The target is a peptidase C13 family protein from Pseudomonas, possibly a single domain of it.

Target sequence: MRQRDKVLVVSACYSGGFIPPLKDERTLILTAARADRVSFGCSDDADFTYFGRALLANALNRTDDLSKAFELAKEEVRQREKEEGFEASEPQAWLPERVLAHWRTLRGQ

Starting binder, a 91-residue minibinder: NRLRRYRVDVRAEYLRDGRRRVEDVTEPVLLAPDGSQVAMINDTPEKAPVLADALDLVADVAGAPEPVRREVPGRDGSARVLEVRVELLPQ

Predicted complex (target, then binder):
């Protein structure tokens, strides 16, 4: 079975806790929250949390760099949290360079 | 944007403490033409290891006429039988 480069987006409360058991050099992981924080904004009609929507619907359409996309999504979530008076979820990331480089080649095609 | 959205269904069967366990997970995956992917885990994070074990199969299974069955080692060391189905979603 061929190992493949993967991006795993965990859109859940306390999702930062999934990084250690799942990370490897071919698995880039983005989580909607710190291991000890909740994540907000579930919607029945979008299948995404605030973080998932910010990342997949918006930021990935604006940049070909996953680390930049993550920072943009994190900033969008932080702004919405401030506007609604929610405690910061603090999204987390594991960003292996192999996957970052591969993603840049996909977007550049 | 070259990502297409798929539904991935995984059934995992394995033994734990001598008891048969069956877990089913269904999650969206975005798949690039070269087989690289973005997998999402929504409000069922305890199923993340099951999906992660199947991710290397997703590109091979996309387009198959029937679910694909493979035995893989689980992250806990147990042998797992995965049955994986990958279906293109409306874009």

Every structure and effect described here comes from computational prediction, not from measurement.

Round 1 changes the binder's Ala39 to Glu and Asp56 to Glu, and predicted binding is far weaker. Ala39 lies in the binder's third strand, forming backbone hydrogen bonds with target Val7 and Val9. Asp56, in the binder's helix, touches target Met1 and Gln3, hydrogen-bonds to the Arg4 backbone and forms a salt bridge with Lys6. The variant has no reliable pose. A charge beside the paired strands could be costly, as could a longer reach at 56. The starting design remains the baseline.

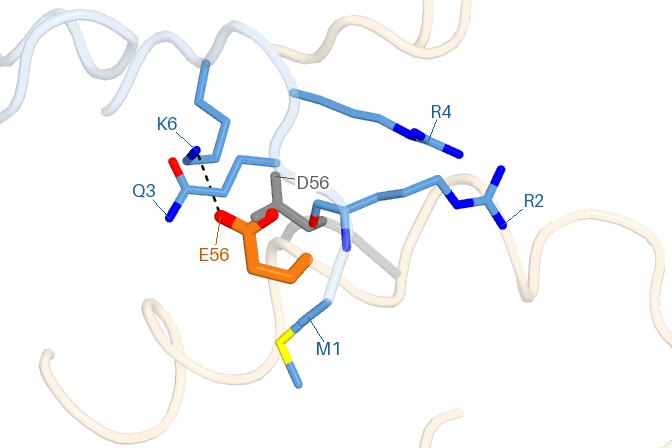
Asp56 to Glu near target Met1, Gln3, Arg4 and Lys6, with the old side chain gray, the new one orange and the target's residues blue. Each close-up shows one of several predicted models, with close polar atoms joined by dashes; some don't hold up in repeat predictions, and the text doesn't count them.

Round 2 takes Ser36 to Thr and Arg75 to Met, for a predicted loss. In the third strand, Ser36 only grazes the target, whereas Thr hydrogen-bonds to target His102 and rests on Leu106. The loop residue at 75 moves from target Leu22 to Pro21 and gives up its charge. New contacts evidently do not guarantee a better design, and neither edit is kept.

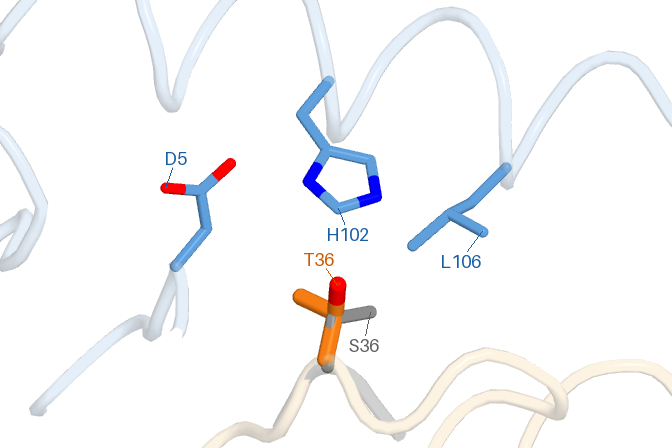
Ser36 to Thr, with target Asp5, His102 and Leu106.

In round 3, Val38 to Met and Pro45 to Trp leave predicted binding about the same. Met38 retains valine's contacts with target Val7 and Trp103 and also reaches Val9. At 45, in the helix, proline lies against target Ala12 and Phe18, and tryptophan against Gly17 and Phe18. Both sites seem to have room for a larger nonpolar group, though opposing effects could cancel. The baseline stands.

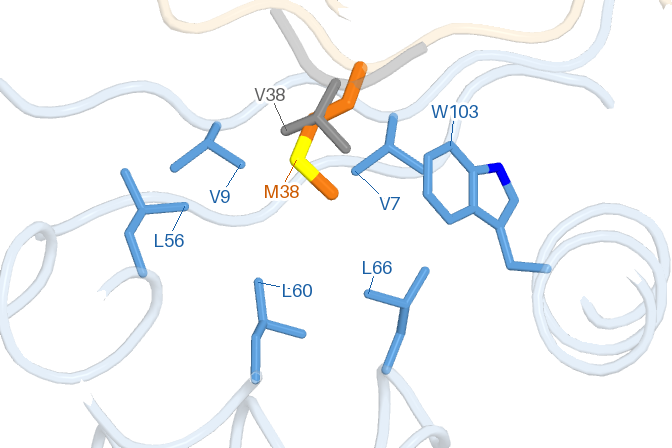
Val38 to Met among target residues including Val7, Val9 and Trp103.

Round 4 brings Gln37 to Ala and Met40 to Ile, and the design is predicted to bind better. Both sit in the third strand. Ala37 gives up glutamine's contact with target Lys6 but keeps the backbone hydrogen bond to Val7. Ile40 meets target Phe48 and Leu56, as methionine does, and binder Asp56 gains a backbone hydrogen bond to target Arg4. Isoleucine's branched side chain favors strand geometry and may steady the pairing, although either edit could supply the gain. This becomes the baseline.

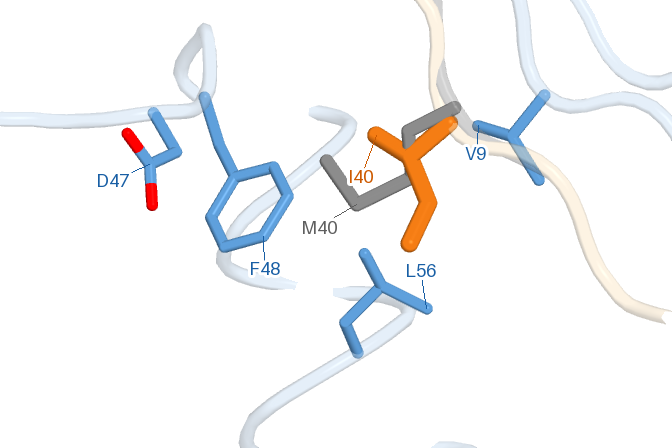
Met40 to Ile, with target Val9, Asp47, Phe48 and Leu56.

Round 5, Leu55 to Phe with Val86 to Ile, produces a large predicted loss. Leu55 in the helix leans on target Lys6, and phenylalanine extends this contact to Leu8. Position 86, in the fifth strand, has no stable contact in either form. The ring may crowd the target's strand, or Ile86 may disturb the binder's own fold. Both edits are dropped.

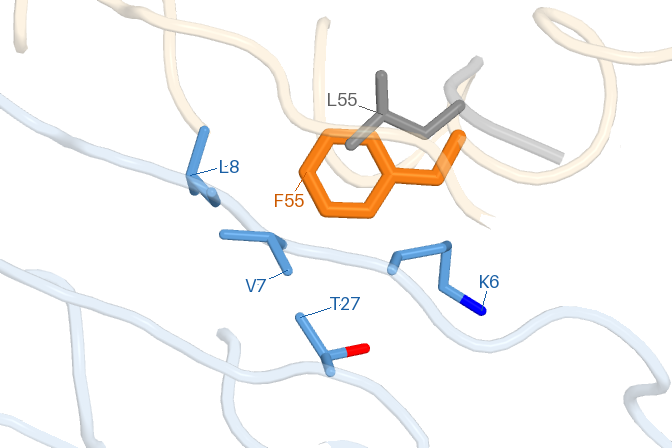
Leu55 to Phe beside target Lys6, Val7, Leu8 and Thr27.

With Glu27 to Asn and Val61 to Ile in round 6, predicted binding is stronger. Neither position 27 in the second strand nor position 61 in the helix holds a steady contact with the target, before or after. The contacts therefore do not explain the gain, which may come from the binder's own packing or charge. Both edits enter the baseline.

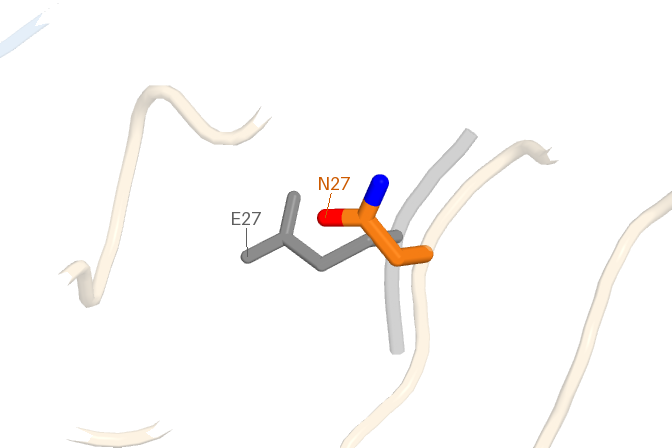
Glu27 to Asn, with no target residue near enough to be drawn.

Round 7 changes Leu55 to Met and Ala59 to Val, which is predicted to impair binding severely. These helix residues keep their partners, target Lys6 and Arg4 respectively. However, the backbone hydrogen bonds linking binder Asp34 and Asp56 to Arg4 disappear. Valine is bulkier than alanine and less suited to a helix, so it may displace this target loop, though Met55 could also contribute. The baseline is unchanged.

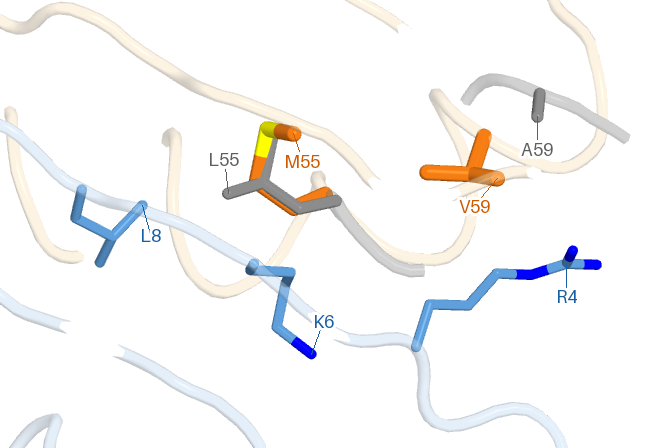
Leu55 to Met and Ala59 to Val, with target Arg4, Lys6 and Leu8.

Round 8 combines Asp60 to Thr with Val84 to Met and gives a predicted gain. At 60, in the helix, a salt bridge to target Arg4 becomes a hydrogen bond. Position 84, in the fifth strand, remains without a steady contact. Elsewhere, binder Ala48 settles against target Phe18, while binder Asn42 leaves target Phe48. Exposed salt bridges often contribute little, and a neutral partner seems sufficient here, but the credit cannot be divided between the edits. The variant is the new baseline.

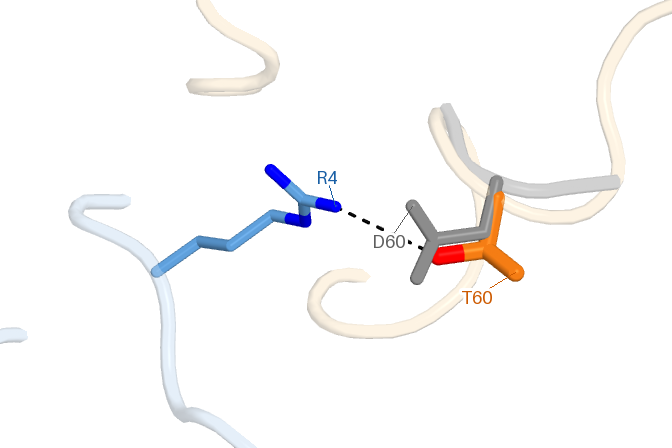
Asp60 to Thr next to target Arg4.

In round 9, Ala32 to Ser and Glu46 to Ile make predicted binding much weaker. Position 32, in the second strand, still touches target Leu106, and position 46 in the helix still only brushes Phe18. Yet the pose shifts. Binder Arg2 and Leu3 engage Leu106, while binder Asp34 loses its hydrogen bond to target His102, and Ser36 and Ala37 release target Asp5. A hydroxyl may sit poorly against leucine, though the cause of the shift is uncertain. Neither edit is retained.

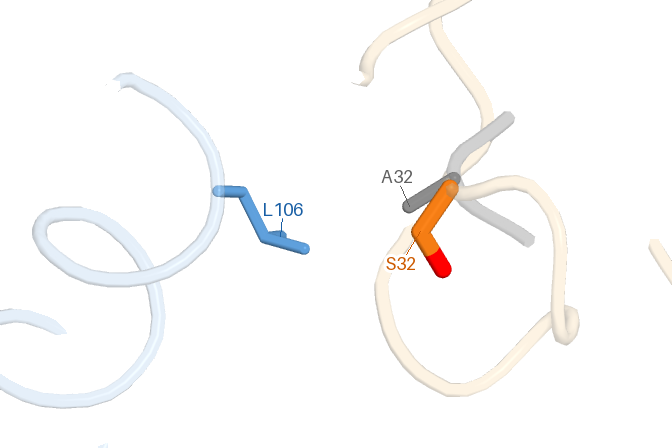
Ala32 to Ser beside target Leu106.

Round 10 makes the edits Leu3 to Gln and Ser36 to Ala, and the design is predicted to bind far worse. The loop residue Leu3 lightly touches target Trp103, which glutamine does not, while Ala36 stays against target Asp5. Despite new contacts with Arg4, binder Asp34 loses target His102, Ile41 loses Leu8, and Asp56 loses a backbone bond to Arg4. Removing a nonpolar contact or a hydroxyl may loosen the wider fit. The baseline stays.

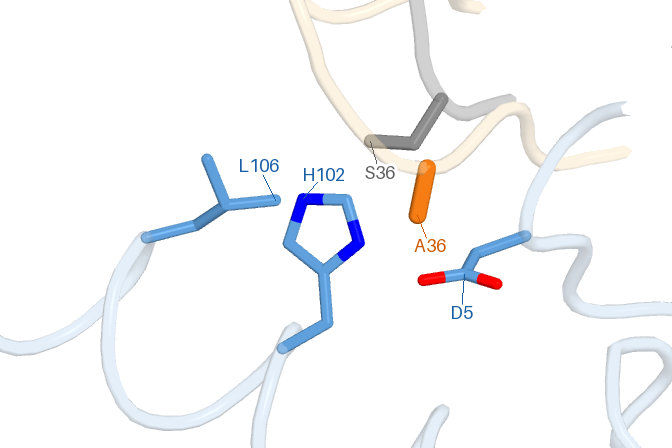
Ser36 to Ala, with target Asp5, His102 and Leu106.

Round 11 pairs Pro45 to Met with Arg75 to Tyr, and the predicted loss is large. In the baseline, Pro45 meets target Ala12 and Phe18, and Arg75 meets Leu22. The variant cannot be placed with confidence. Tryptophan at 45 is tolerated in round 3, whereas replacing Arg75 also accompanies the loss in round 2, so suspicion leans toward 75. The pair is discarded.

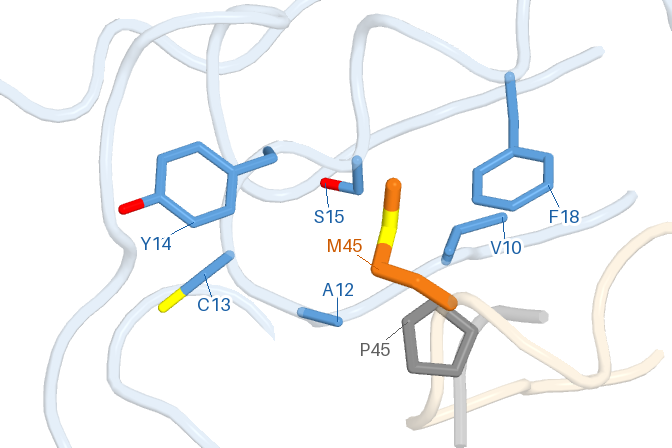
Pro45 to Met among target residues including Ala12, Tyr14 and Phe18.

Arg2 to Tyr and Ile40 to Lys, in round 12, are predicted to weaken binding sharply. Tyr2 gives the binder's opening loop a contact with target Leu106. Ile40 lies against target Val9 and Leu56, and lysine holds only Leu56. Binder Ile41 also slips from target Leu8 to Val10, and Thr60 loses its bond to Arg4. A charge on this hydrophobic patch is the likelier problem, since methionine and isoleucine both fit there. The baseline holds.

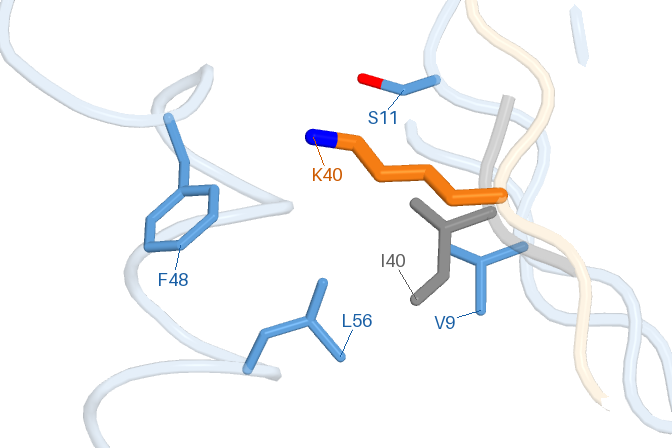
Ile40 to Lys, with target Val9, Ser11, Phe48 and Leu56.

Round 13 changes Gly35 to Asp and Ala59 to Gln, giving far weaker predicted binding. Gly35 in the third strand and Ala59 in the helix both skim target Arg4, and no dependable pose emerges after the edits. Aspartate might seem a natural partner for arginine, but both edits add bulk where space may be short, and glycine may allow a backbone shape that other residues resist. Neither is kept.

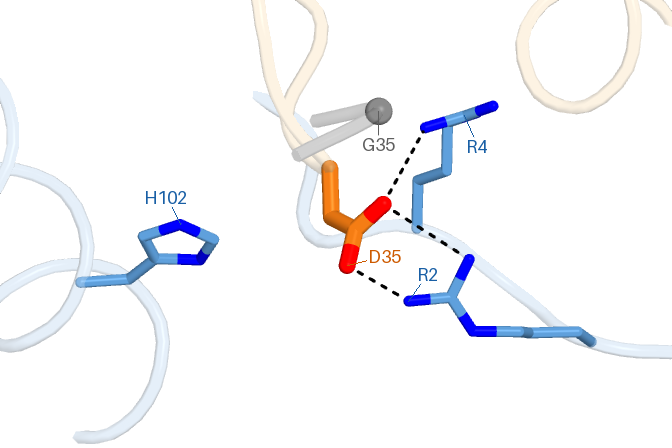
Gly35 to Asp near target Arg2, Arg4 and His102.

Round 14, Ala37 to Thr with Leu57 to Gly, brings a large predicted loss. In the baseline, Ala37 forms backbone hydrogen bonds with target Asp5 and Val7, and Leu57 touches target Met1. The variant's placement is too uncertain to read. Glycine removes a nonpolar side chain and tends to destabilize helices, making it a plausible cause, though Thr37 is not cleared. Both edits are set aside.

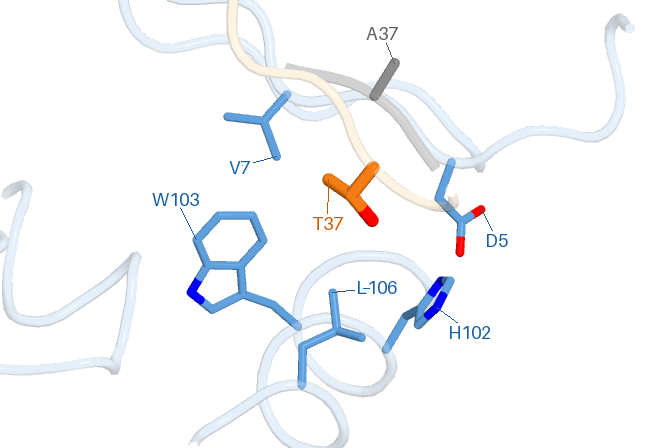
Ala37 to Thr, with target Asp5, Val7, His102, Trp103 and Leu106.

In round 15, Pro28 to Glu and Ala37 to Gly yield a design predicted to bind worse. Position 28, in the second strand, has no lasting target contact either way. Gly37 keeps the backbone bond to target Val7 but loses that to Asp5. Binder Ser36, Ile41 and Ala48 also let go of target Asp5, Leu8 and Phe18 respectively, although binder Asn1 gains a bond to target Gln109. Glycine's flexibility may loosen the paired strand. The baseline is retained.

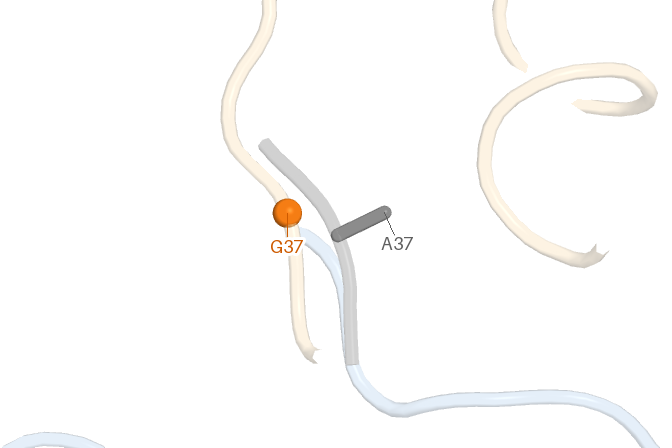
Ala37 to Gly, with no target residue close enough to appear.

Round 16 combines Leu55 to Phe and Asp56 to Glu, and is predicted to impair binding greatly. These helix neighbors both engage target Lys6 in the baseline, with Asp56 also holding Gln3 and Arg4. No trustworthy pose results. Each edit has already appeared in a large loss with another partner, suggesting that length and shape matter here even when hydrophobicity or charge is preserved. The pair is dropped.

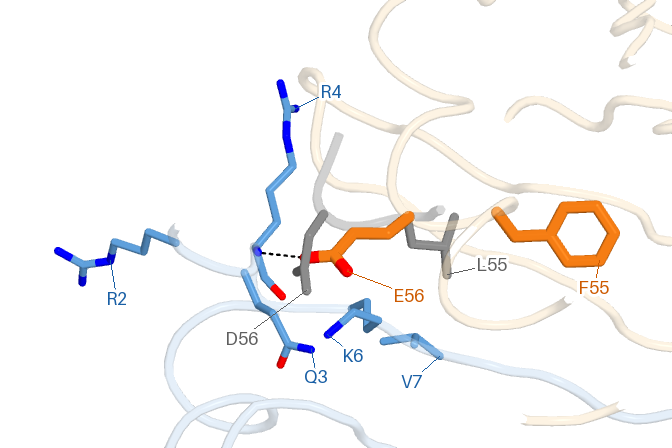
Asp56 to Glu and Leu55 to Phe, with target residues including Gln3, Arg4 and Lys6.

For round 17, Ala59 to Tyr and Arg75 to Phe, predicted binding is much weaker. Rings replace the small residue next to target Arg4 and the flexible, charged one on target Leu22, and the resulting pose is unreliable. Crowding at 59 and losing arginine at 75 would each fit the earlier rounds. The baseline remains.

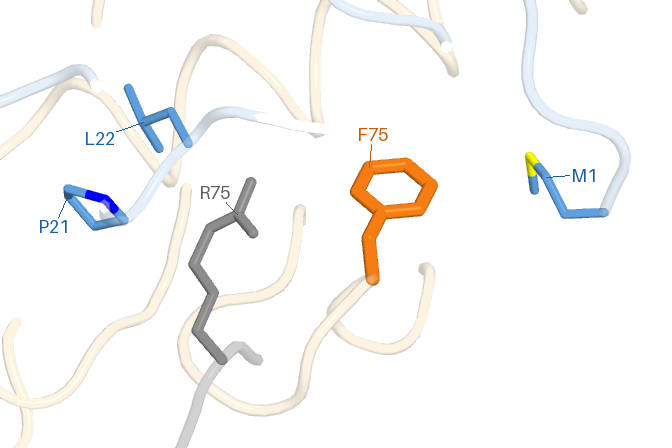
Arg75 to Phe, with the variant laid onto the earlier design's pose, near target Met1, Pro21 and Leu22.

Round 18 takes Ala32 to Leu and Val38 to Glu, with a large predicted loss. In the baseline, Ala32 rests on target Leu106, and Val38 on target Val7 and Trp103. The variant finds no convincing pose. Position 38 accepts methionine in round 3, so burying a carboxylate seems a likelier difficulty there than size. Leucine may also overfill the space at 32. Neither edit is carried forward.

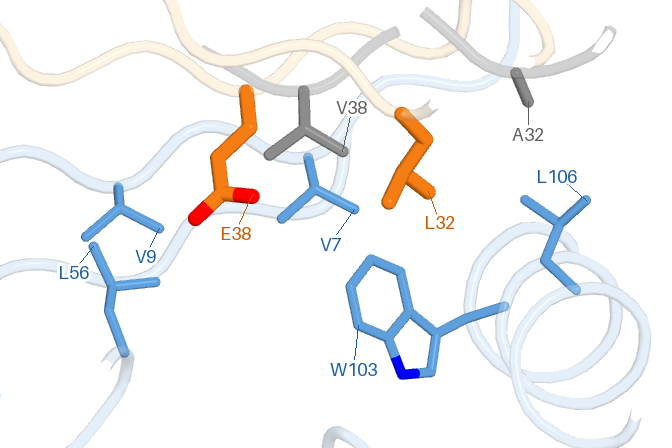
Val38 to Glu and Ala32 to Leu, with target Val7, Val9, Leu56, Trp103 and Leu106.

Round 19 changes Ala32 to Val and Ala59 to Pro, and the design is predicted to bind much worse. Val32 loses steady contact with target Leu106. Pro59 presses on target Arg4, but proline lacks the backbone hydrogen that a helix uses for bonding and may distort it. Binder Ser36 also leaves target Asp5, and Ala48 leaves Phe18. These edits are not kept.

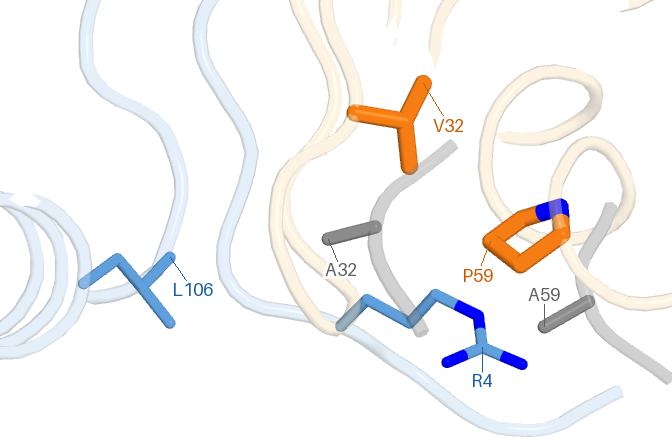
Ala32 to Val and Ala59 to Pro, with target Arg4 and Leu106.

The best design overall is the baseline from round 8, carrying Glu27 to Asn, Gln37 to Ala, Met40 to Ile, Asp60 to Thr, Val61 to Ile and Val84 to Met. It is predicted to bind far better than the start, with a confidently modelled interface.

Final binder: NRLRRYRVDVRAEYLRDGRRRVEDVTNPVLLAPDGSAVAIINDTPEKAPVLADALDLVATIAGAPEPVRREVPGRDGSARVLEMRVELLPQ

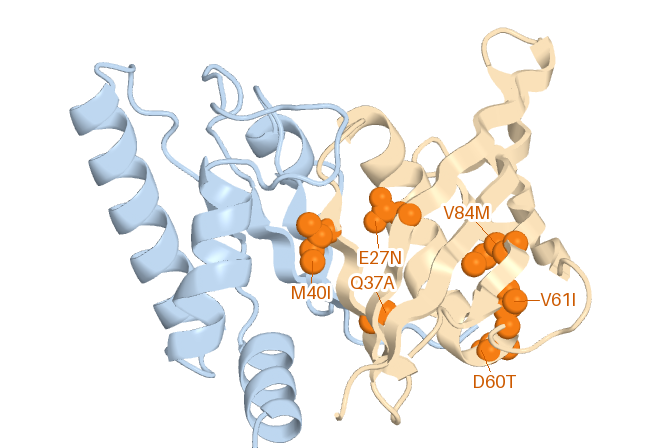
The whole final complex, with the target pale blue, the binder pale orange and the side chains that differ from the start as orange spheres.

Against this target, the predictions favor a binder strand whose backbone, at positions 37, 39 and 41, pairs with target Asp5, Val7, Val9 and Ser11. They favor alanine at 37 and 39, and nonpolar side chains at 38, 40 and 41: Val38 against target Val7 and Trp103, Ile40 against Val9 and Leu56, and Ile41 against Leu8. Charges at 38, 39 or 40 and glycine at 37 all accompany predicted losses.

Along the binder's helix, the favored arrangement has Pro45, Ala48 and Pro49 covering target Phe18, Leu55 and the short acid Asp56 meeting Lys6, and Leu57 on Met1. Target Arg4 takes hydrogen bonds from Asp56 and the neutral Thr60. At the edges, binder Asp34 bonds to target His102, Ser36 touches Asp5, and Arg75 lies on Leu22. The predictions also favor keeping Ala32, Gly35 and Ala59 small, and avoiding bulkier residues at 55 and 56 or helix breakers at 57 and 59. Because every edit comes with a partner, these preferences are inferences, firmest where several rounds agree.